# A nanobody against ribosomal RNA large subunit methyltransferase H

The nanobody covers a patch of loops, helices and strands on ribosomal RNA large subunit methyltransferase H from Synechococcus sp. This surface is largely polar, with glutamines and charged side chains interspersed with a few hydrophobic ones. All structures and binding effects described here are computed rather than measured.

Target sequence: MNPSRCRILAVGKVRRDWIQKGIELYLKRLPGLTVTELRDSSPEKEADSIRAALRPDETLIALMEQGECLGSIPFARRLKQFENERLVFVIGGADGLTAELKLQAQWQLSLSPLTFPHELARLMLVEQLFRAQSIVQGRPYHRA

Starting nanobody: EVQLVESGGGLVQAGGSLRLSCVASGITLGDGRNAWYRQPPGNERDWVATIEGDITAYADSVKGRFTVSRDNAKNTLYLQMNSLEPEDTATYYCWDSDARIWGQGTLVTVSS

This is the structural model for those sequences.
């Protein structure tokens, strides 16, 4: 995964300062990765905003509870296979993403079968992207 | 025309087995990323299994009971389902990541 070719589209604002600081901590270690916040609204309006923000050459990765859930090493390997692509990770708001948008994604990704608030999911995604990069680069962050 | 066509669904008693097939046309499955999902009645479509190259992954609810495989000579994805439970009742869909297409689904009903 090349962080400078990746971005995160996330619905809603991070309201808790410690979560925002956590996100920024990991973003520093993923230079070029950006997070764009979209206004929360109905899921249908959020889907319209997401589609308007997508670019034609991007690979869409939708975060959802019912998606493919991988261990850390398989996740890193999957991200490495996308290293020459532009990736956009999409995190829905409180009511999640529409079924239509989830089915259109090239990767339906679950970080955990557990349910988390959207702002915590954002922190988890950035941390997991850093972990995956560390695995691919052979850095000692991941202990496997 | 690009298509994925599932088959092999049906009615089976708990503890039984079924093998689902998904034949691809218009694309080559190759070493790509393919998956099975299932949609229980009244619920969302849930991930079941993925194969990518030689690597497979499974949802916890099916580990040890289901096996995903691919036969590139036949351009076909398979799901072997053993020790079926009533909770496995769903419409099963195959999916191809590169083409971003789904099959139409095959219904599996597991009776107790």
């Amino acid at each position: 995964m090349n962080p400078s070719r990746c971005r995160i589209l996330a619905v809603g604002k991070v309201r808790r300062d410690w979560i925002q600081k956590g996100i920024e901590l990991y973003l520093k270690r993923l230079p070029g990765l950006t997070v764009t916040e979209l206004r929360d609204s109905s899921p249908e309006k959020e889907a319209d905003s997401i589609r308007a923000a997508l670019r034609p050459d991007e690979t869409l990765i939708a975060l959802m509870e019912q998606g493919e859930c991988l261990g850390s090493i398989p996740f890193a390997r999957r991200l490495k296979q996308f290293e020459n692509e532009r990736l956009v990770f999409v995190i829905g708001g409180a009511d999640g993403l529409t079924a239509e948008l989830k089915l259109q994604a090239q990767w339906q990704l679950s970080l955990s079968p557990l349910t988390f608030p959207h702002e915590l999911a954002r922190l988890m995604l950035v941390e997991q992207l850093f972990r995956a990069q560390s695995i691919v680069q052979g850095r000692p962050y991941h202990r496997a | 025309e690009v298509q994925l066509v599932e088959s092999g669904g049906g009615l089976v008693q708990a503890g039984g087995s079924l093998r689902l097939s998904c034949v691809a046309s218009g694309i080559t499955l190759g070493d790509g990323r393919n998956a099975w999902y299932r949609q229980p009645p009244g619920n969302e479509r849930d991930w079941v299994a993925t194969i990518e190259g030689d690597i497979t992954a499974y949802a916890d609810s099916v580990k040890g009971r289901f096996t995903v495989s691919r036969d590139n000579a036949k351009n076909t994805l398979y799901l072997q389902m053993n020790s079926l439970e009533p909770e496995d009742t769903a419409t099963y869909y195959c999916w191809d990541s590169d083409a971003r297409i789904w099959g139409q689904g095959t219904l599996v009903t597991v009776s107790s």

Numbering is sequential along each chain and follows no antibody scheme. Each step mutates the current lead, initially the starting nanobody.

## The CDR loops facing target Glu68, Arg78 and Gln106

Step 1 is Thr50Tyr/Arg100Asn. Thr50 in CDR2 lies against target Glu68 and Arg100 in CDR3 against target Gln106, each hydrogen bonding to its partner. Judged against the current lead, the pair confers greatly diminished predicted binding. No reliable docked structure emerges. Losing those polar contacts may be responsible, but the two mutations cannot be separated.

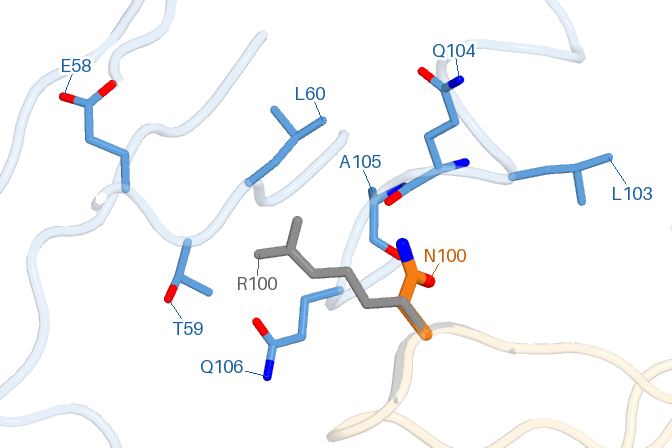
Arg100Asn overlaid on the earlier pose, with the old side chain gray, the new one orange, and target residues including Gln104, Ala105 and Gln106 blue. Here and below, any dashes link polar atoms that lie close in one sampled model; the text follows the consensus of the predictions, so the two can differ.

Step 2, Ser97Tyr, replaces a CDR3 serine that only grazes target Gln106. Owing to this mutation, the modelled complex weakens sharply. The binder has no convincing placement, possibly because an aromatic ring needs more room than this position offers.

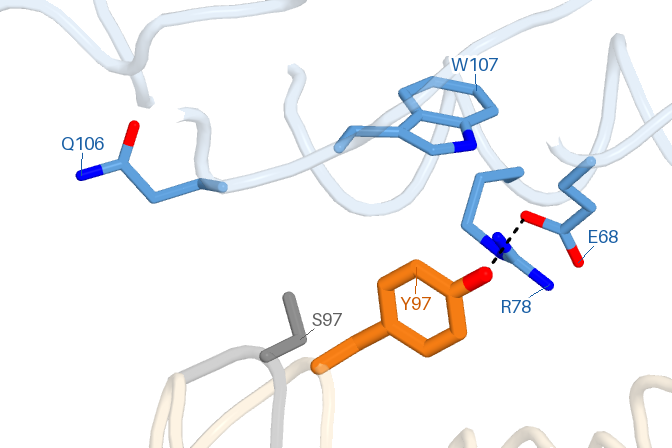
Ser97Tyr with target Glu68, Arg78, Gln106 and Trp107.

Step 3 tries Ser97Glu at the same spot beside target Gln106. With this change, the binder is expected to bind far worse. Its position is again uncertain. Glutamate and tyrosine differ chemically but both outsize serine, which suggests a space limit.

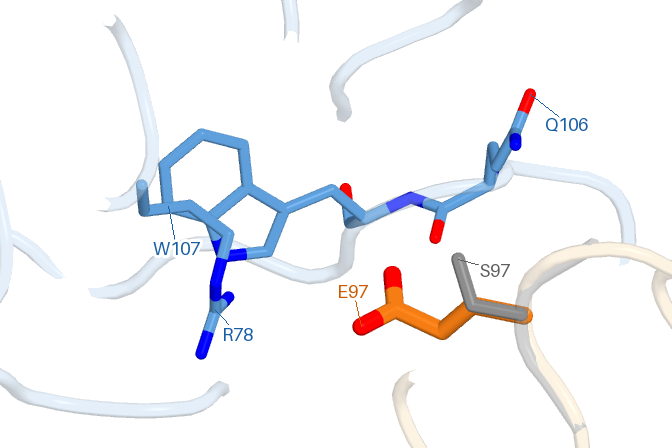
Ser97Glu overlaid on the earlier pose, with target Arg78, Gln106 and Trp107.

Step 4, Gly32Ser, alters a CDR1 residue that has no lasting contact with the target. Versus the current lead, it is predicted to bind far worse, with no dependable pose. Contacts do not explain this, though the loop may need a backbone shape that glycine adopts most easily.

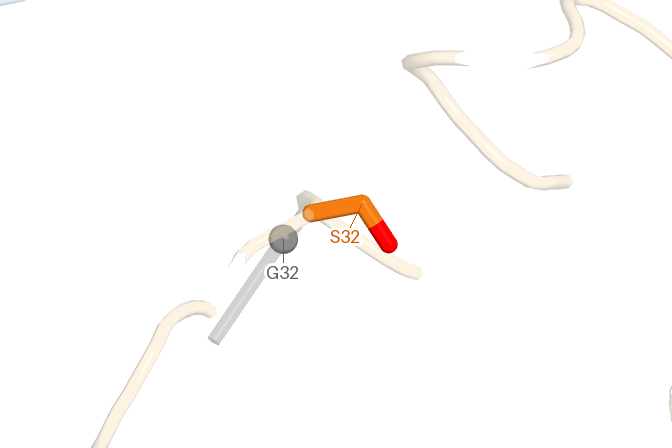
Gly32Ser overlaid on the earlier pose, with no target residue near enough to draw.

Step 5 is Arg33Leu. This CDR1 arginine hydrogen bonds to the backbone of target Gln106 and rests against target Trp107 and Arg78, despite sharing the latter's positive charge. The binder bearing leucine is predicted to engage the target much less tightly. No clear binding mode remains, perhaps because a leucine side chain cannot donate that hydrogen bond.

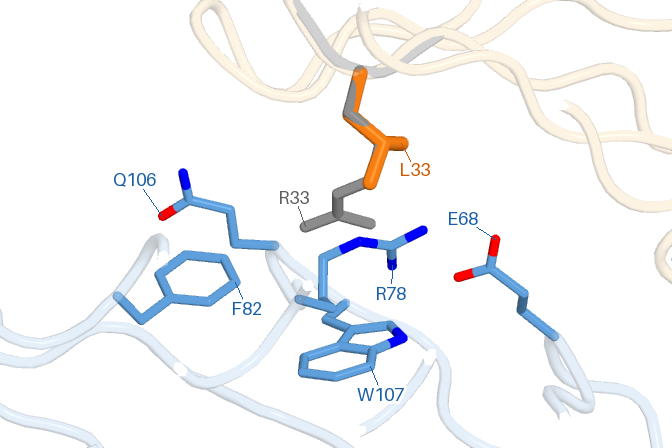
Arg33Leu overlaid on the earlier pose, with target Glu68, Arg78, Gln106 and Trp107.

In step 6 the binder is altered by Arg33His, replacing the same partner of target Arg78, Gln106 and Trp107. Its predicted grip is thereby loosened, and the pose is unresolved. Histidine can donate a hydrogen bond but probably lacks arginine's reach.

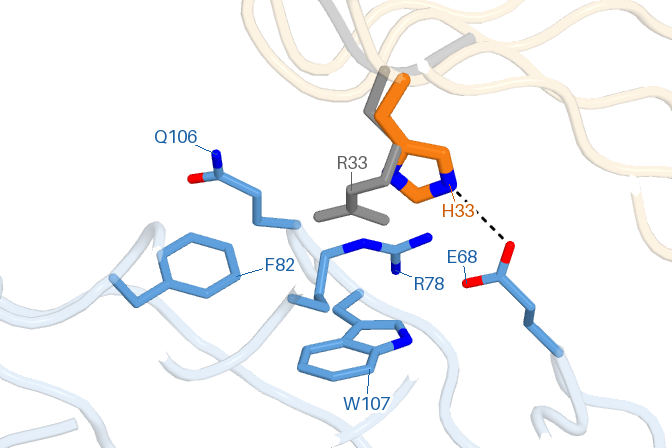
Arg33His with target Glu68, Arg78, Gln106 and Trp107.

## Target Leu70 and the surface around Gln106

Step 7 is Ala57Met/Ser97Ala. Ala57 in CDR2 just brushes target Leu70, as Ser97 does target Gln106. Judged against the current lead, the pair confers greatly improved predicted binding, and both mutations are carried forward.

Met57 now nestles against target Leu70, and the Ala97 backbone hydrogen bonds to target Gln106, although binder Arg33 loses contact with target Trp107. The longer methionine plausibly buries hydrophobic surface that alanine could hardly reach, while position 97 stays small. Neither mutation is tested alone, so the credit cannot be divided.

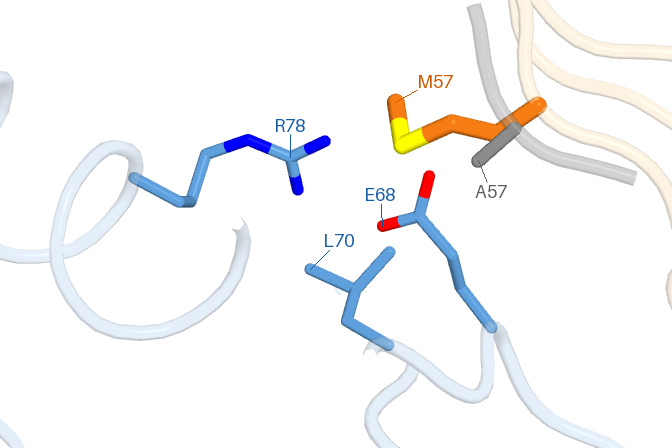
Ala57Met with target Glu68, Leu70 and Arg78.

Step 8, Arg33Tyr, replaces an arginine that still touches target Arg78 and bonds to the Gln106 backbone. Owing to the swap, the computed complex weakens greatly. The nanobody docks differently, with Tyr33 against target Arg29, suggesting that the ring cannot support the original arrangement.

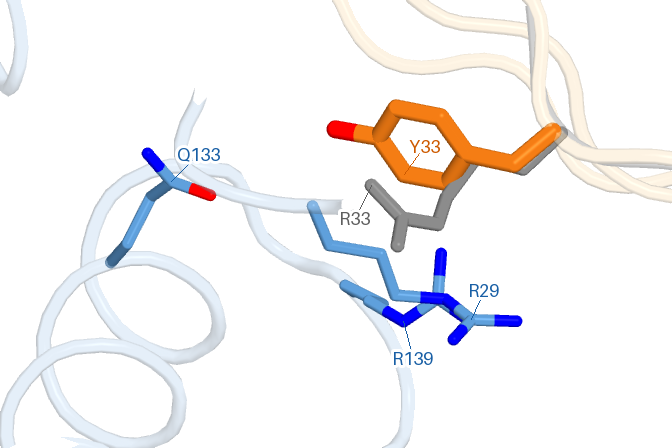
Arg33Tyr with target Arg29, Gln133 and Arg139, the old binder overlaid on the new pose.

Step 9 is Ala97Gln, at the residue whose backbone bonds to target Gln106. If it is made, the binder is expected to bind worse.

Gln97 keeps that bond, adds one to target Arg78, and leans on target Gln106 and Trp107. Binder Arg33, Met57 and Arg100 gain contacts with target Gln81, Pro74 and Ala105, respectively. However, Arg33 loses its bond to the target Gln106 backbone, and binder Tyr37 loses its bond to target Gln108. A larger residue at 97 seems to disturb its neighbours, at a cost the added contacts do not repay.

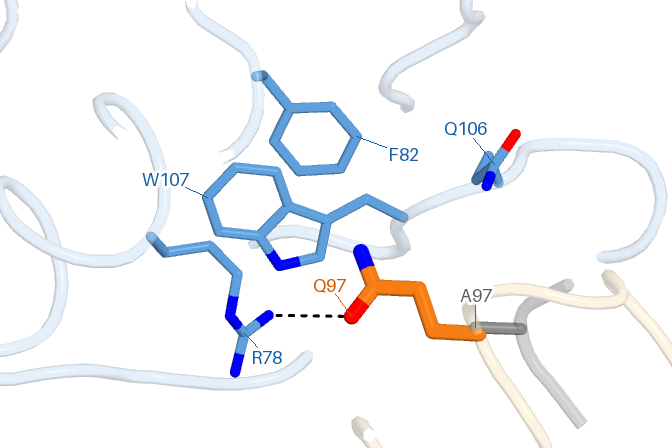
Ala97Gln with target Arg78, Phe82, Gln106 and Trp107.

Step 10 is Trp95Thr/Arg100His. Both original CDR3 residues lie against target Gln106, and the arginine also hydrogen bonds to it. Versus the current lead, this variant is predicted to bind far worse. Thr95 makes no sustained contact, His100 touches target Gln106 without the hydrogen bond, and binder Tyr37 loses its bond to target Gln108. The shorter side chains probably leave this patch poorly covered, though their separate shares are unknown.

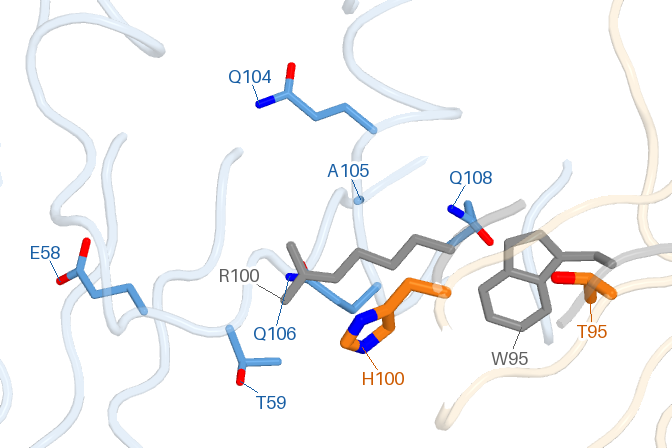
Trp95Thr/Arg100His with target Gln104, Ala105, Gln106 and Gln108.

Step 11, Arg100Gln, changes only the arginine that touches and bonds to target Gln106. The resulting binder engages the target less tightly in the model. Gln100 keeps both interactions and adds a hydrogen bond to the target Gln104 backbone, so the contacts do not account for the loss. Arginine's length or charge may matter.

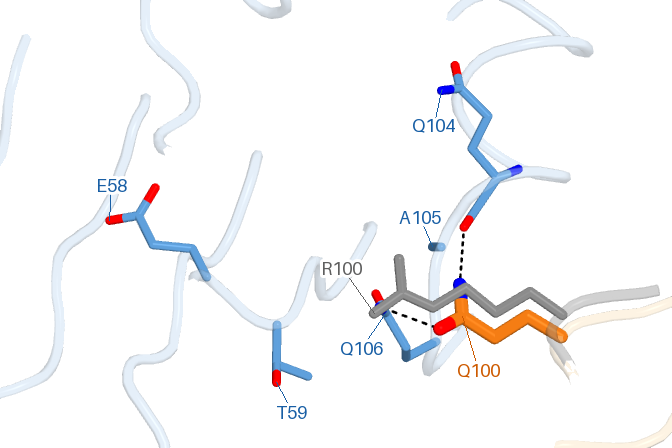
Arg100Gln with target Glu58, Gln104, Ala105 and Gln106.

In step 12 the binder is altered by Trp95Arg, removing the ring that rests on target Gln106. Its predicted grip loosens. Arg95 bonds to the backbones of target Ala105 and Gln106, while the bond from binder Tyr37 to target Gln108 disappears. The new bonds may not offset the cost of partly burying a charge.

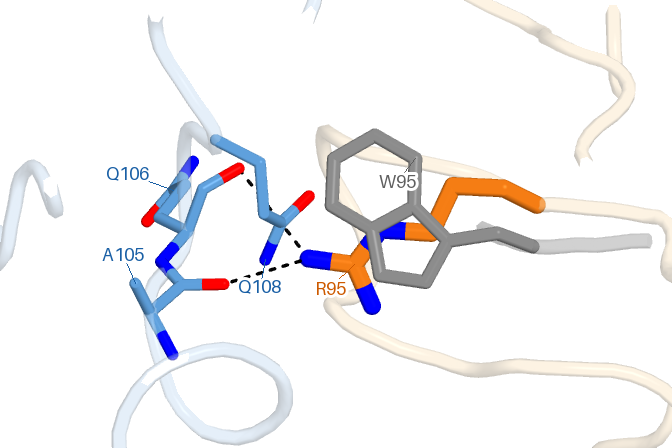
Trp95Arg with target Ala105, Gln106 and Gln108.

## CDR1 and CDR3, from target Arg78 to Gln108

Step 13, Arg33Asp, reverses the charge of the residue that sits against target Arg78 and bonds to the Gln106 backbone. Judged against the current lead, it confers diminished predicted binding. Asp33 might seem a natural partner for Arg78, but the nanobody shifts to another pose, where the aspartate touches target Arg29 and forms salt bridges with it and target Arg139. Arginine's reach apparently matters more than relieving the like charges.

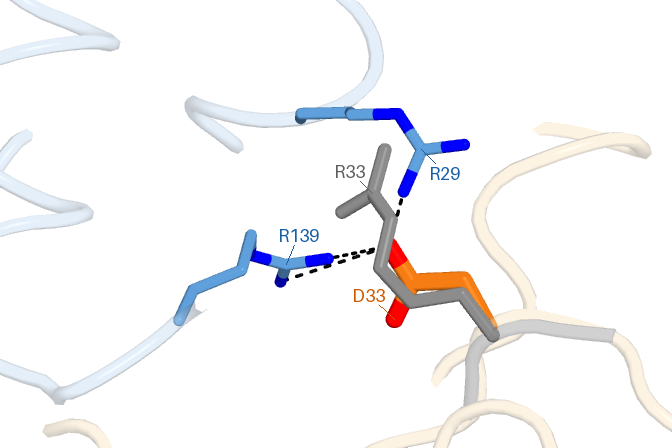
Arg33Asp with target Arg29 and Arg139, the old binder overlaid on the new pose.

Step 14, Arg33Asp/Arg100Lys, replaces both arginines that hydrogen bond to target Gln106. Owing to the pair, the modelled complex weakens greatly. The pose again differs from the lead's, with Asp33 bridging to target Arg29 and Arg139, and Lys100 against target Lys28. The drop exceeds that for Arg33Asp alone, hinting that positive charge is not all Arg100 supplies.

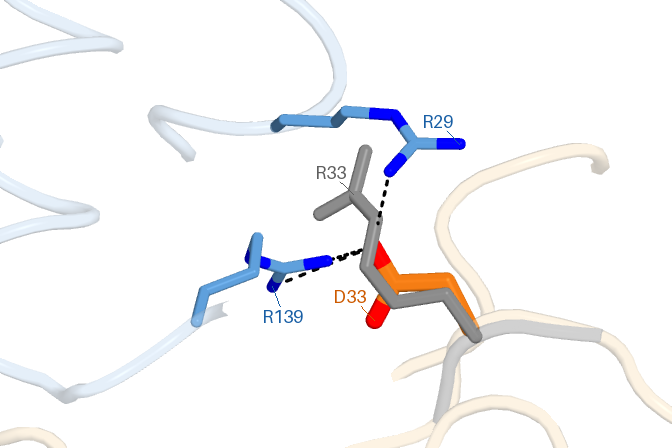
Arg33Asp in the double mutant, with target Arg29 and Arg139 and the old binder overlaid on the new pose.

Step 15, Trp95Gln, returns to the tryptophan lying on target Gln106. With this mutation the binder is expected to bind better, and it becomes the current lead.

Gln95 hydrogen bonds to target Gln108, and binder Arg33 gains a salt bridge with target Glu68. A neutral amide plausibly suits this glutamine-rich patch: it reaches farther than threonine, avoids arginine's charge and, unlike tryptophan, readily both donates and accepts hydrogen bonds.

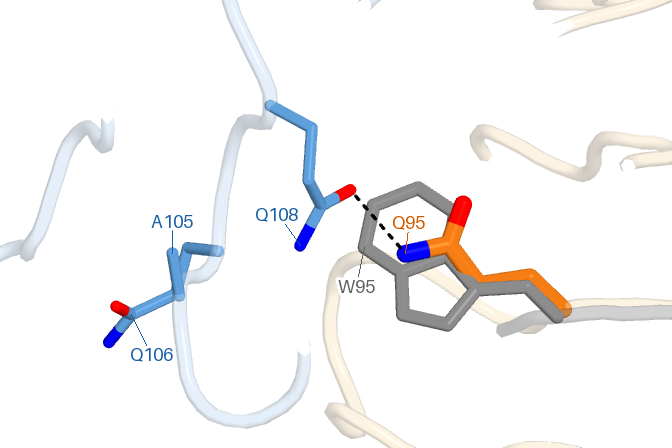
Trp95Gln with target Ala105, Gln106 and Gln108.

Step 16 is Arg33Gln. The arginine now pairs with target Glu68 as well as contacting target Arg78 and the Gln106 backbone. Versus the current lead, the variant is predicted to bind far worse, and no trustworthy pose is found. Shorter and uncharged, glutamine cannot keep the salt bridge and may not span these partners.

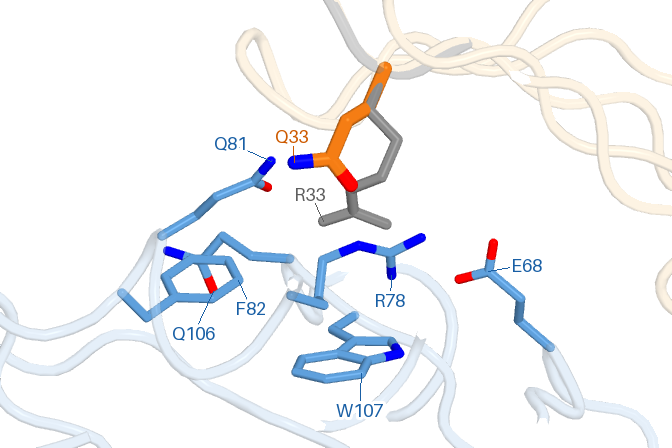
Arg33Gln overlaid on the earlier pose, with target Glu68, Arg78, Gln81 and Gln106.

## The CDR2 and CDR3 flanks

Step 17, Ile55Phe, changes a CDR2 residue with no persistent target contact. The binder bearing it is predicted to engage the target about as tightly as the current lead does. Phe55 finds no stable partner either, which probably explains the indifference, and the lead keeps isoleucine.

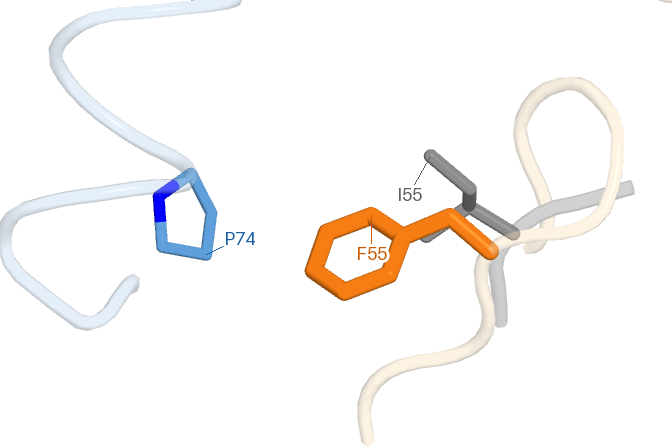
Ile55Phe with target Pro74.

In step 18 the binder is altered by Glu52Gln/Arg100Gly. Glu52 in CDR2 forms a salt bridge with target Arg78, and Arg100 now lies against target Ala105 and Gln106. The predicted grip is greatly loosened, leaving no well-defined pose. Neutralizing the glutamate, removing the arginine side chain, or both could be the cause.

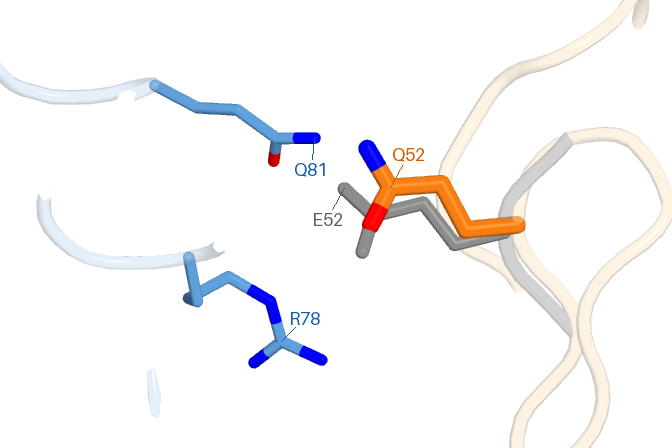
Glu52Gln overlaid on the earlier pose, with target Arg78 and Gln81.

## The whole interface

The best design carries Ala57Met/Trp95Gln/Ser97Ala. It is predicted to bind far better than the start, with a confidently modelled interface.

Final nanobody: EVQLVESGGGLVQAGGSLRLSCVASGITLGDGRNAWYRQPPGNERDWVATIEGDITMYADSVKGRFTVSRDNAKNTLYLQMNSLEPEDTATYYCQDADARIWGQGTLVTVSS

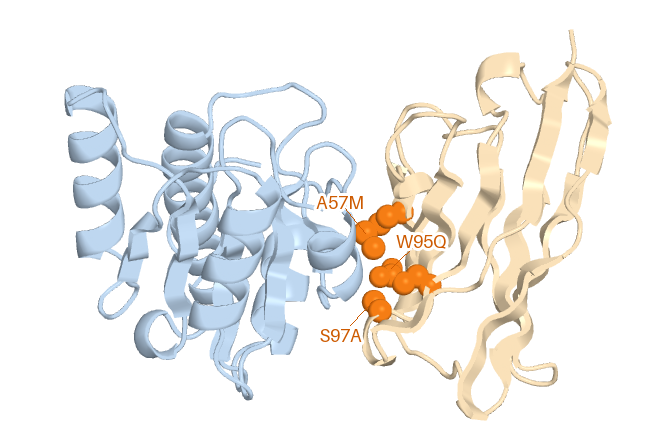
The final complex, with the target pale blue, the binder pale orange, and the side chains changed by Ala57Met/Trp95Gln/Ser97Ala as orange spheres.

Much of the modelled interface comes from framework residues that no step tests. Binder Trp47 makes a backbone hydrogen bond with target Gln66 and covers target Gly67 through Cys69, while binder Asp46 also touches Gln66. Binder Arg45 and Trp102 meet target Leu103, and binder Glu44 pairs with target Lys102.

In the binder's loops, the predictions most clearly favor arginine at 33, long enough to link target Glu68 with the Gln106 backbone. They also favor a neutral amide at 95 for target Gln108, arginine at 100 along target Ala105 and Gln106, and glycine at 32. Methionine at 57, reaching target Leu70, is favored together with alanine at 97. Thr50 and Glu52 supply polar partners for target Glu68 and Arg78, though each is changed only in a double mutant.

The predictions argue against enlarging position 97, shortening either arginine, or replacing Arg33 merely because it sits near a like charge. They also warn against judging a mutation by its new hydrogen bonds alone, since several variants gain them and still lose predicted affinity.